Side-chain replacements in a minibinder for the galactose operon repressor

The target is the galactose operon repressor of Gracilibacillus boraciitolerans, possibly a single domain of it.

Target sequence: MKKLLSRESPDNIGFIAANDPLAIGALKALNEAKIAVPEQVSLIGINDISISKYVYPSLTSIRIEKELMGKTAVNLMMERLRDDRQICKKVFLETSIVKRETT

Starting minibinder: GLRHEAEFDAAELAAEEDDGDDDDDSARLELEVDREGDRWRVTVYLRVTLNGRTLRARFIFRVDADDVLQ

In silico complex, binder last:
């Protein structure tokens, strides 16, 4: 009990799961532990799968354009192969938020 | 444009507490690539601001160098 409570648990702790299915599993675990979402824990998934709107509370998710992200990563790799000086380059991509009830 | 798209194969629940900024809701994704022997390591940083809080996550993906050249 000394991990969360010693750090002001149960104040609004936020989590981002790598995908919506993982987030839904985490939501189940939080509900079984009787941890209030979003009041005690905020939870965000990724890729906005169709079932995310039917879980309780419904899952906030981030929509990532996977094809654009993959093409951007490849471009960065090819630039590095051609000219080592460009390995310092970082690329920002705007994403969209599907705000629901877990936040 | 490569047809072989990157797949998310390193995924964990990431938790990170924000410094309490009151910005509007937004999400920003940053890509960074590093050479890792004969593979590339793609690091994805995600920053999400919702309800005046910002959450950060980091995801790491590995891609064979031959797949990139093909």
């Amino acid at each position: 009990m000394k991990k969360l409570l010693s750090r002001e648990s149960p104040d609004n702790i936020g989590f981002i799961a790598a995908n919506d299915p993982l987030a839904i599993g985490a939501l189940k675990a939080l509900n079984e532990a009787k941890i209030a979402v979003p009041e005690q824990v905020s939870l965000i998934g990724i890729n906005d799968i169709s079932i995310s709107k039917y879980v309780y509370p419904s899952l906030t998710s981030i929509r990532i354009e996977k094809e654009l992200m993959g093409k951007t990563a490849v471009n960065l790799m090819m630039e590095r192969l051609r000219d080592d000086r460009q390995i310092c380059k970082k690329v920002f991509l705007e994403t969209s938020i599907v705000k629901r009830e877990t936040t | 444009g490569l047809r072989h798209e990157a797949e998310f194969d390193a995924a964990e629940l990431a938790a990170e507490e924000d410094d309490g900024d009151d910005d509007d809701d937004s999400a920003r994704l940053e890509l960074e690539v590093d050479r890792e022997g004969d593979r590339w390591r793609v690091t994805v940083y995600l920053r999400v601001t919702l309800n005046g809080r910002t959450l950060r996550a980091r995801f790491i993906f590995r891609v064979d160098a031959d797949d990139v050249l093909q």

Every structure and binding outcome here is computed, not measured.

The first mutant carries the binder replacements His4Phe and Trp40Phe. His4 has no steady target contact, while Trp40 rests against target Met77, Arg80 and Leu81. For binding, the pair is predicted to be neutral, so the starting design remains the running best. Phe4 finds no partner, but Phe40 keeps the same neighbors, suggesting that a smaller ring suffices.

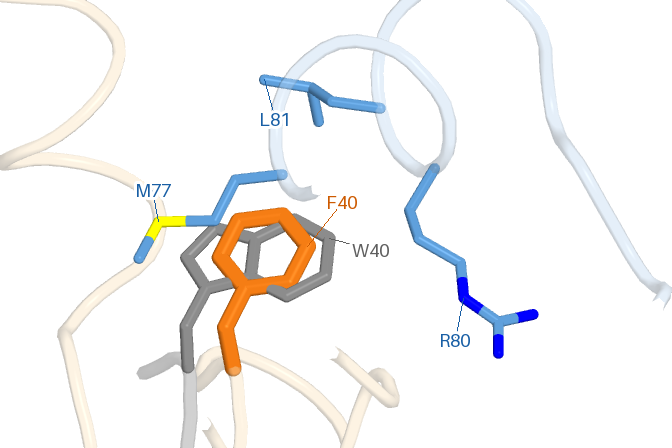
Trp40Phe beside target Met77, Arg80 and Leu81, with the old side chain gray, the new one orange and target residues blue. Dashes in these pictures mark polar contacts in a single prediction; the text follows the consensus of the predictions, so the two can differ.

Next come Leu31Pro, Leu55His and Phe59Ala. Leu31 touches target Met69 and Thr72 and shares a backbone hydrogen bond with Val91; Leu55 meets target Gly14 and Ile16, and Phe59 target Ala18 and Ile46. This mutant is the weaker predicted binder and is dropped. Its placement is uncertain, but proline lacks the backbone NH used in strand pairing, and the other replacements sacrifice nonpolar surface.

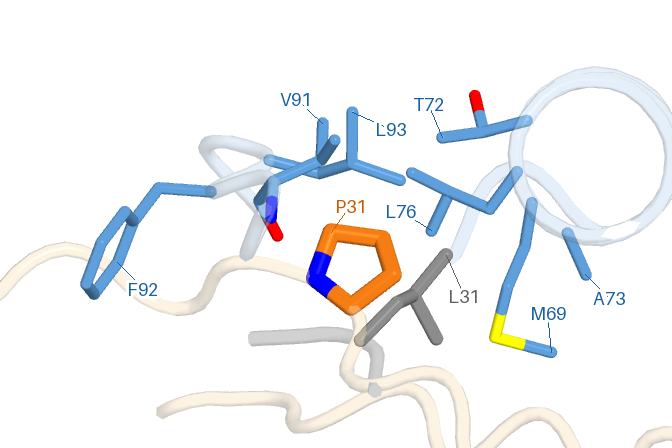
Leu31Pro laid onto the earlier pose, near target Met69, Thr72 and Val91.

Glu12Thr, Ala15Val and Leu69Trp alter peripheral residues, of which only Ala15 grazes the target, at Gly14. If they go ahead, the running best is expected to be matched, so it stays. No reliable pose emerges to explain the tie.

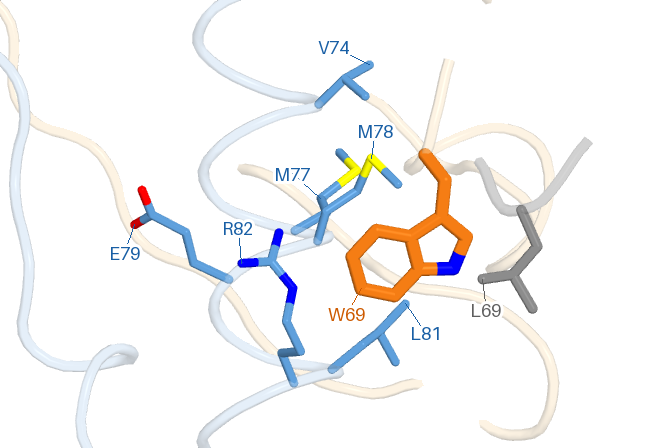
Leu69Trp laid onto the earlier pose, near target Met77, Met78 and Leu81.

Leu31Lys, Val33Leu and Leu46Asn change three strand residues. Besides Leu31's contacts, Val33 touches target Leu76 and Met77, and Leu46 target Ile46. The set seems to diminish predicted affinity and is discarded. The pose is unresolved, though burying a charge and an amide against nonpolar surfaces is plausibly costly.

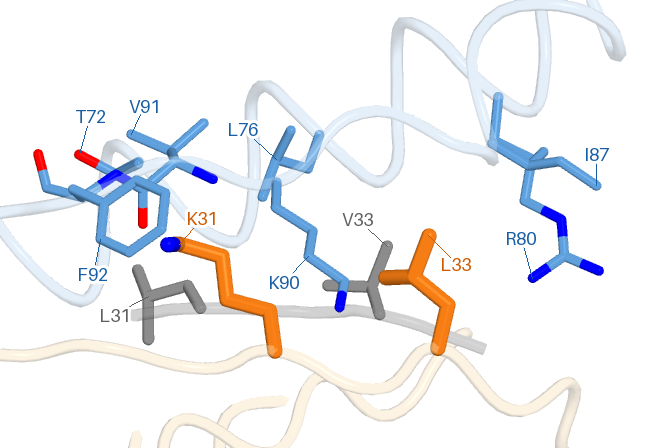
Leu31Lys and Val33Leu laid onto the earlier pose, near target Thr72, Leu76 and Val91.

Trp40Glu replaces the ring beside target Met77, Arg80 and Leu81, and Arg56Gly removes a side chain at the fringe of target Ile16. The modeled complex suggests tighter binding, and this becomes the running best. Glu40 still touches target Met77 and Leu81 and forms a salt bridge with Arg80, a likely contributor. Binder Leu31 also reaches target Ala73 and Leu93.

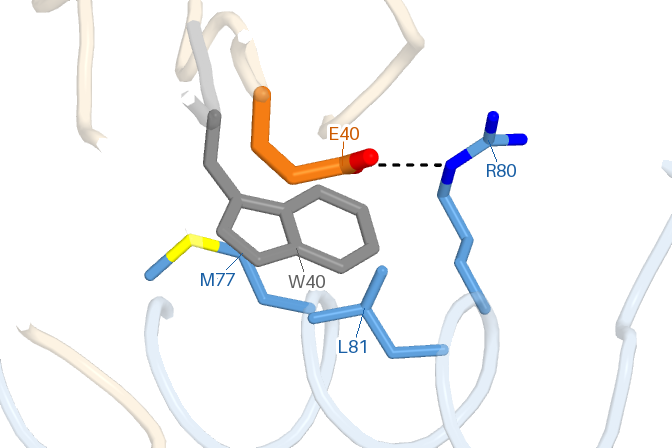
Trp40Glu beside target Met77, Arg80 and Leu81.

The following mutant combines Leu29Val and Asn51Asp. Leu29 lies against target Ile64, Met69 and Thr95, its backbone bonded to Leu93, while Asn51 skims target Lys99 and Thr103. The pair makes predicted binding weaker and is rejected. The pose is doubtful, but valine may be too short to fill leucine's place.

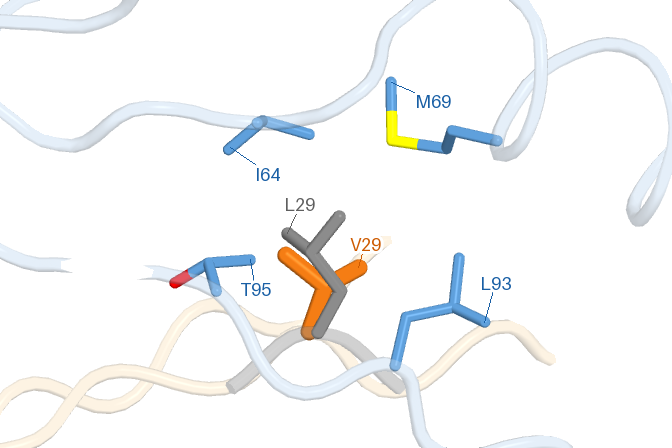
Leu29Val among target Ile64, Met69, Leu93 and Thr95.

Glu40Asn changes the partner of target Arg80, and Ala57Gly removes a methyl group lying against target Ile16. For modeled binding, they are detrimental, and neither is kept. No dependable pose results. Asparagine cannot form the salt bridge, and glycine may destabilize its strand.

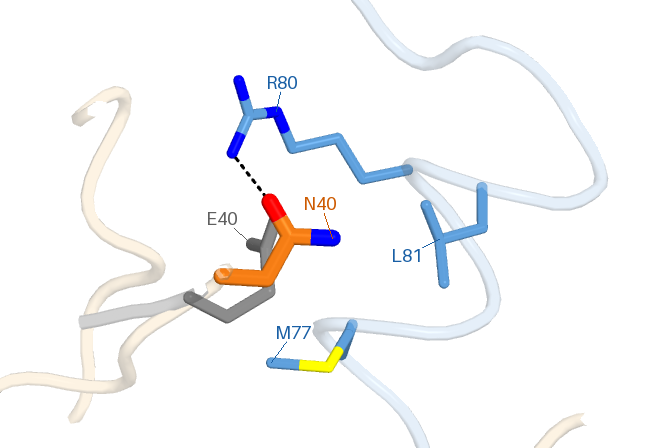
Glu40Asn beside target Met77, Arg80 and Leu81.

Gly56Arg restores arginine at the edge of target Ile16, while Ala65Ile enlarges a helix residue touching target Leu81. The mutant is predicted to be neither stronger nor weaker, and the running best stands. Both positions keep their contacts. The tie hints that Glu40 mattered more than Gly56 earlier, although Ala65Ile clouds the comparison.

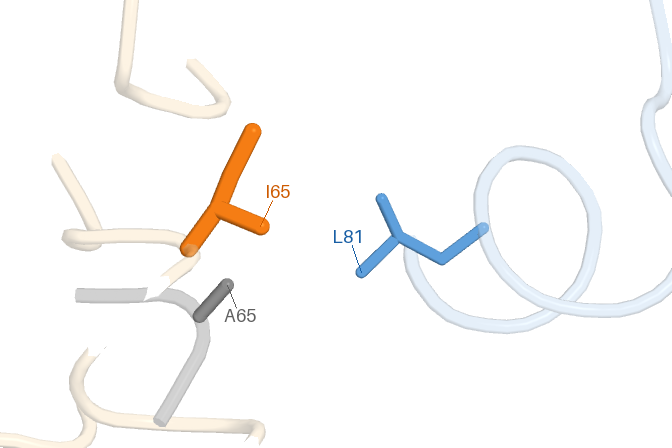
Ala65Ile next to target Leu81.

Ala6Pro changes a loop residue without steady contacts, and Glu40Phe replaces the acid paired with target Arg80. With both, the running best is outperformed in the prediction, so they are adopted. Phe40 covers target Met77, Arg80 and Leu81, while Arg80 now forms a salt bridge with binder Asp34 and a hydrogen bond to Val33's backbone. Having a ring and charge pairing together may help. Pro6 makes no steady contact but could stiffen its loop.

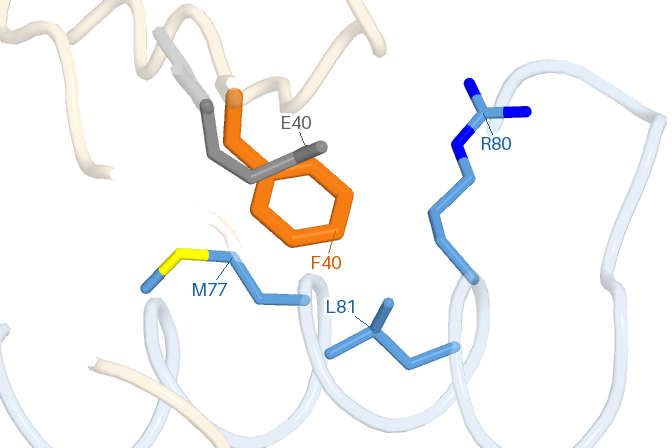
Glu40Phe beside target Met77, Arg80 and Leu81.

Leu29Met and Leu31Tyr replace the leucines flanking target Met69, which between them also touch target Ile64, Thr72, Ala73, Leu93 and Thr95. They seem to diminish computed affinity greatly and are abandoned. The mutant cannot be placed with confidence; a longer chain and a bulky ring may crowd the paired strands.

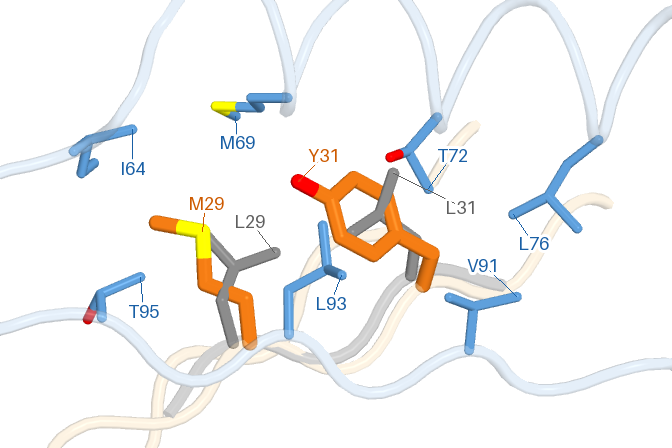
Leu29Met and Leu31Tyr near target Ile64, Met69, Thr72 and Leu93.

Glu30Asp comes with Leu31Phe. Glu30 touches target Phe92 and forms a salt bridge with Lys90, and Leu31 sits as before. The model suggests looser binding, so both old residues stay. The shorter Asp30 loses the bridge, and Phe31 keeps its backbone bond but trades target Ala73 for Leu76. Binder Asp34 also loses its bridge to target Arg80, so several losses may add up.

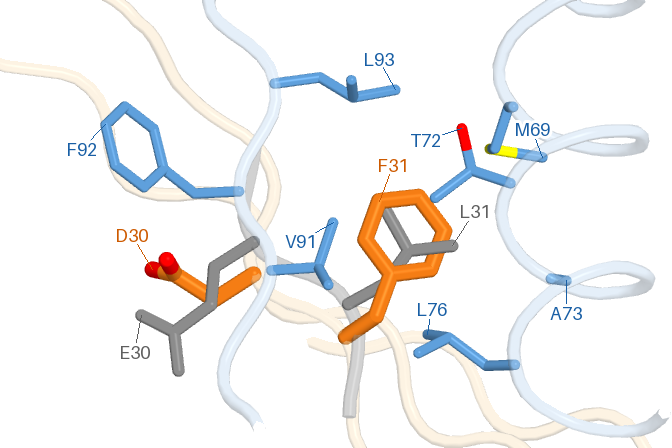
Glu30Asp and Leu31Phe near target Met69, Thr72, Leu76 and Phe92.

Val68Trp and Leu69Val alter the binder's terminal helix. Both old residues touch target Met78 and Leu81, and Val68 also meets Met77. The pair makes predicted binding weaker and is set aside. Trp68 additionally reaches target Val74, but Val69 loses contact and binder Val42 leaves target Met77. Extra bulk apparently fails to compensate.

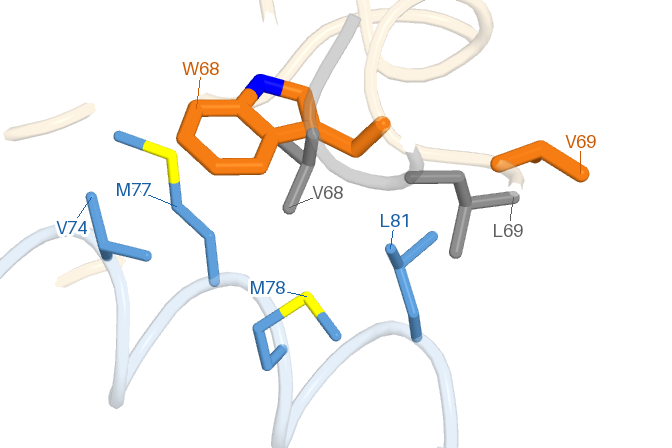
Val68Trp and Leu69Val near target Val74, Met77, Met78 and Leu81.

Leu2Phe changes a residue with no steady partner, and Leu55Phe one touching target Gly14 and Ile16. For predicted binding, they are beneficial, giving a new running best. Phe2 stays unengaged, whereas Phe55 exchanges target Ile16 for Ile44, and binder Val48 gains target Ile97. Better filling of this nonpolar patch is a possible reason.

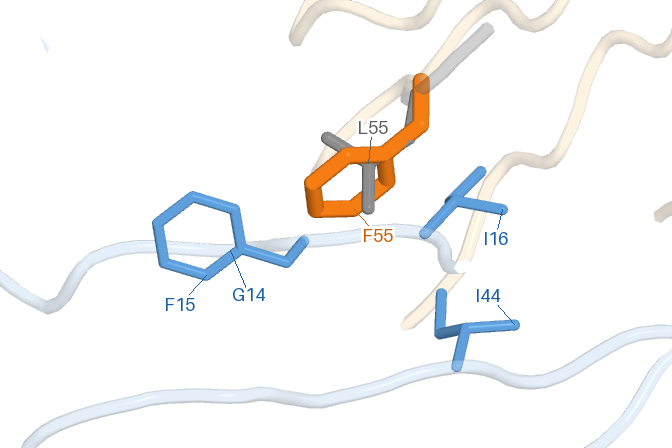
Leu55Phe near target Gly14, Ile16 and Ile44.

Asp19Ala alters a loop residue lacking steady contacts, and Phe55Leu removes the ring touching target Gly14 and Ile44. This mutant is the weaker modeled binder and goes no further. Leu55 returns to target Ile16, while binder Ala27 and Leu29 lose packing against target Thr95 and Leu93. Either replacement could be responsible.

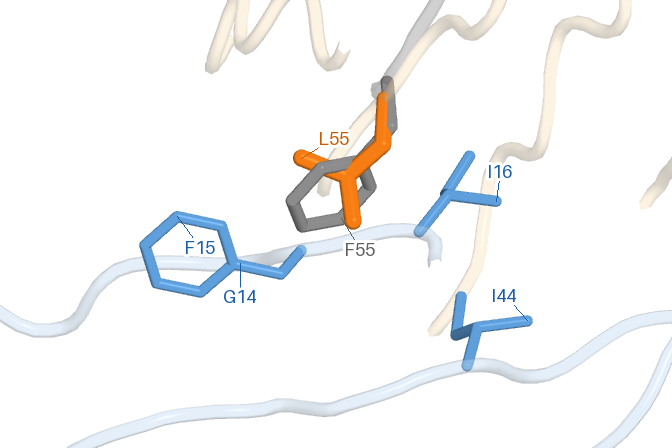
Phe55Leu near target Gly14, Ile16 and Ile44.

Leu29Ile and Val33Tyr follow. Leu29 touches target Ile64, Met69 and Leu93; Val33 touches target Leu76 and Met77, and its backbone bonds to Arg80. If they go ahead, the running best is predicted to remain by far the better binder, so it is retained. No trustworthy pose is found. Isoleucine's branch near the backbone and tyrosine's bulk may both fit poorly.

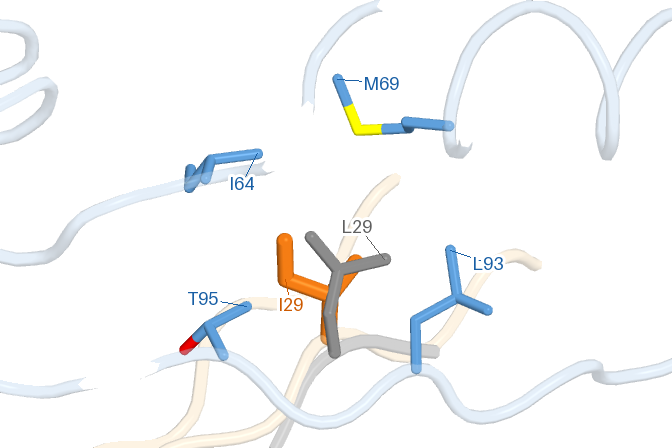
Leu29Ile among target Ile64, Met69, Leu93 and Thr95.

Asp25Glu lengthens the salt-bridge partner of target Lys99, and Arg35Thr shortens a residue brushing target Leu81. They seem to leave predicted affinity intact and are not carried forward. Glu25 only skims target Ile97 and Lys99, and Thr35 target Arg80. The lost bridge may matter little, or be offset as binder Leu69 gains target Met78.

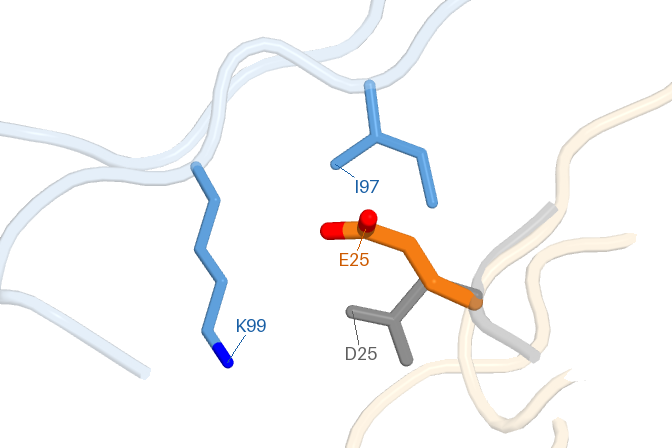
Asp25Glu near target Ile97 and Lys99.

His4Phe and Leu13Phe, both at positions without steady contacts, are combined with Phe55Leu, at the ring touching target Gly14 and Ile44. The modeled complex suggests tighter binding, and all three enter the running best. Phe4 now lies against target Gly70, Ala73 and Met77, Phe13 meets target Lys3, and Leu55 touches target Arg7, Gly14 and Ile16. Binder Phe2, Pro6 and Phe8 gain target Val74, Met69 and Ile64, respectively. This newly docked loop probably explains more than Leu55, which previously accompanied a predicted loss. Phe4 made no contact in the first mutant, so it may depend on neighbors acquired since.

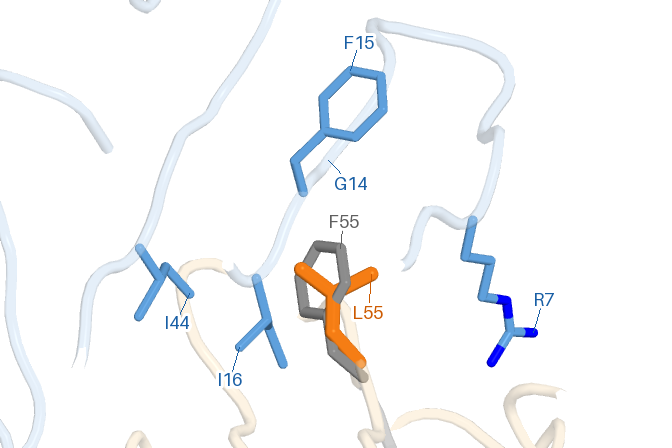
Phe55Leu near target Arg7, Gly14, Ile16 and Ile44.

Glu12Ala and Arg58Leu remove charges at positions with no steady target contact. They make predicted binding stronger and are kept. Neither new residue engages the target. Binder Phe8 gains a backbone hydrogen bond to target Asn19, while Glu30 loses its bridge to target Lys90, so the contacts offer no clear explanation.

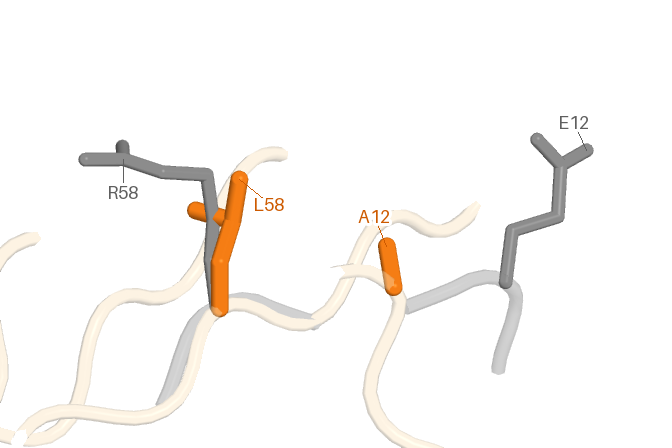
Glu12Ala and Arg58Leu, with the old binder laid onto the new pose and no target residue near enough to draw.

Phe4Leu, Ala27Gly and Leu29Phe act on three nonpolar contacts. Phe4 covers target Gly70, Ala73 and Met77; Ala27 touches target Ile62, Thr95 and Ile97; Leu29 meets target Ile64, Met69 and Thr95. For predicted binding, the set is strongly detrimental and is rejected. Leu4 only grazes the target, and Gly27 retains just a backbone bond to target Thr95. Phe29 adds target Ile62, but binder Pro6 and Phe8 lose contacts, suggesting that the loop is loosening.

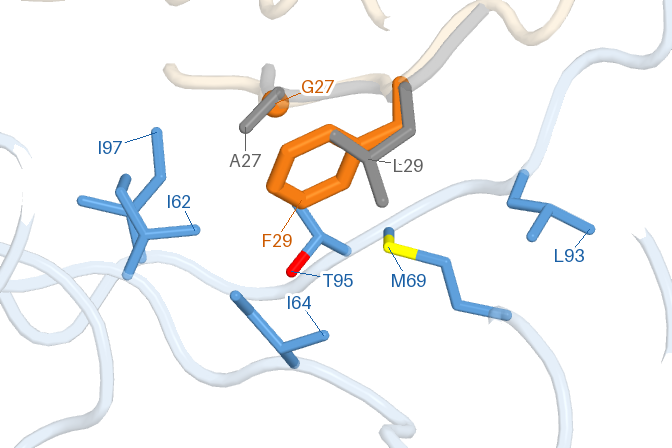
Ala27Gly and Leu29Phe near target Ile62, Ile64, Met69, Thr95 and Ile97.

The overall best is therefore the mutant that introduced Glu12Ala and Arg58Leu. It also carries Leu2Phe, His4Phe, Ala6Pro, Leu13Phe, Trp40Phe and Arg56Gly, and is predicted to bind far better than the start, with a confidently modeled interface.

Final minibinder: GFRFEPEFDAAAFAAEEDDGDDDDDSARLELEVDREGDRFRVTVYLRVTLNGRTLGALFIFRVDADDVLQ

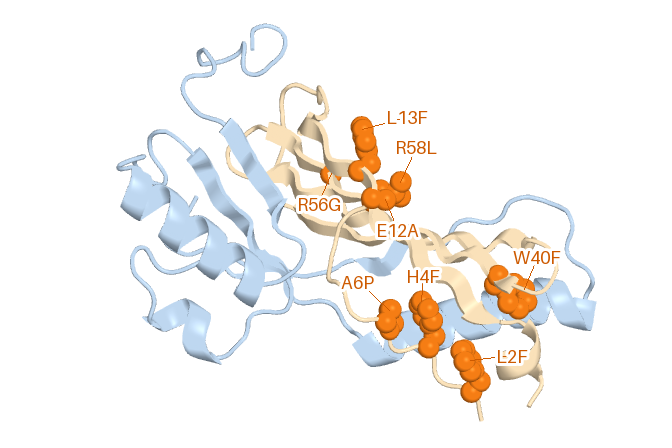
The final complex, with the target pale blue, the binder pale orange and side chains that differ from the start as orange spheres.

For this target, the predictions favor a binder strand whose backbone pairs with target Val91, Leu93 and Thr95, presenting alanine at binder position 27, leucines at 29 and 31, and valine at 33. Every mutant altering these fares worse in the models, though always alongside other replacements. Proline, buried charge, large rings and shortened side chains are best avoided there.

Around that strand, the predictions favor nonpolar cover: binder Phe2, Phe4, Pro6 and Phe8 over target Ile64 and the helix from Met69 to Met77, and binder Leu46, Val48, Ala57, Phe59 and leucine or phenylalanine at 55 over target Gly14, Ile16, Ala18, Ile46 and Ile62. Near target Met77, Arg80 and Leu81, they favor binder Phe40 with Asp34 supplying an acid, and Val68 and Leu69 left as they are. Salt bridges to target Lys90 and Lys99 appear more dispensable than this close nonpolar fit.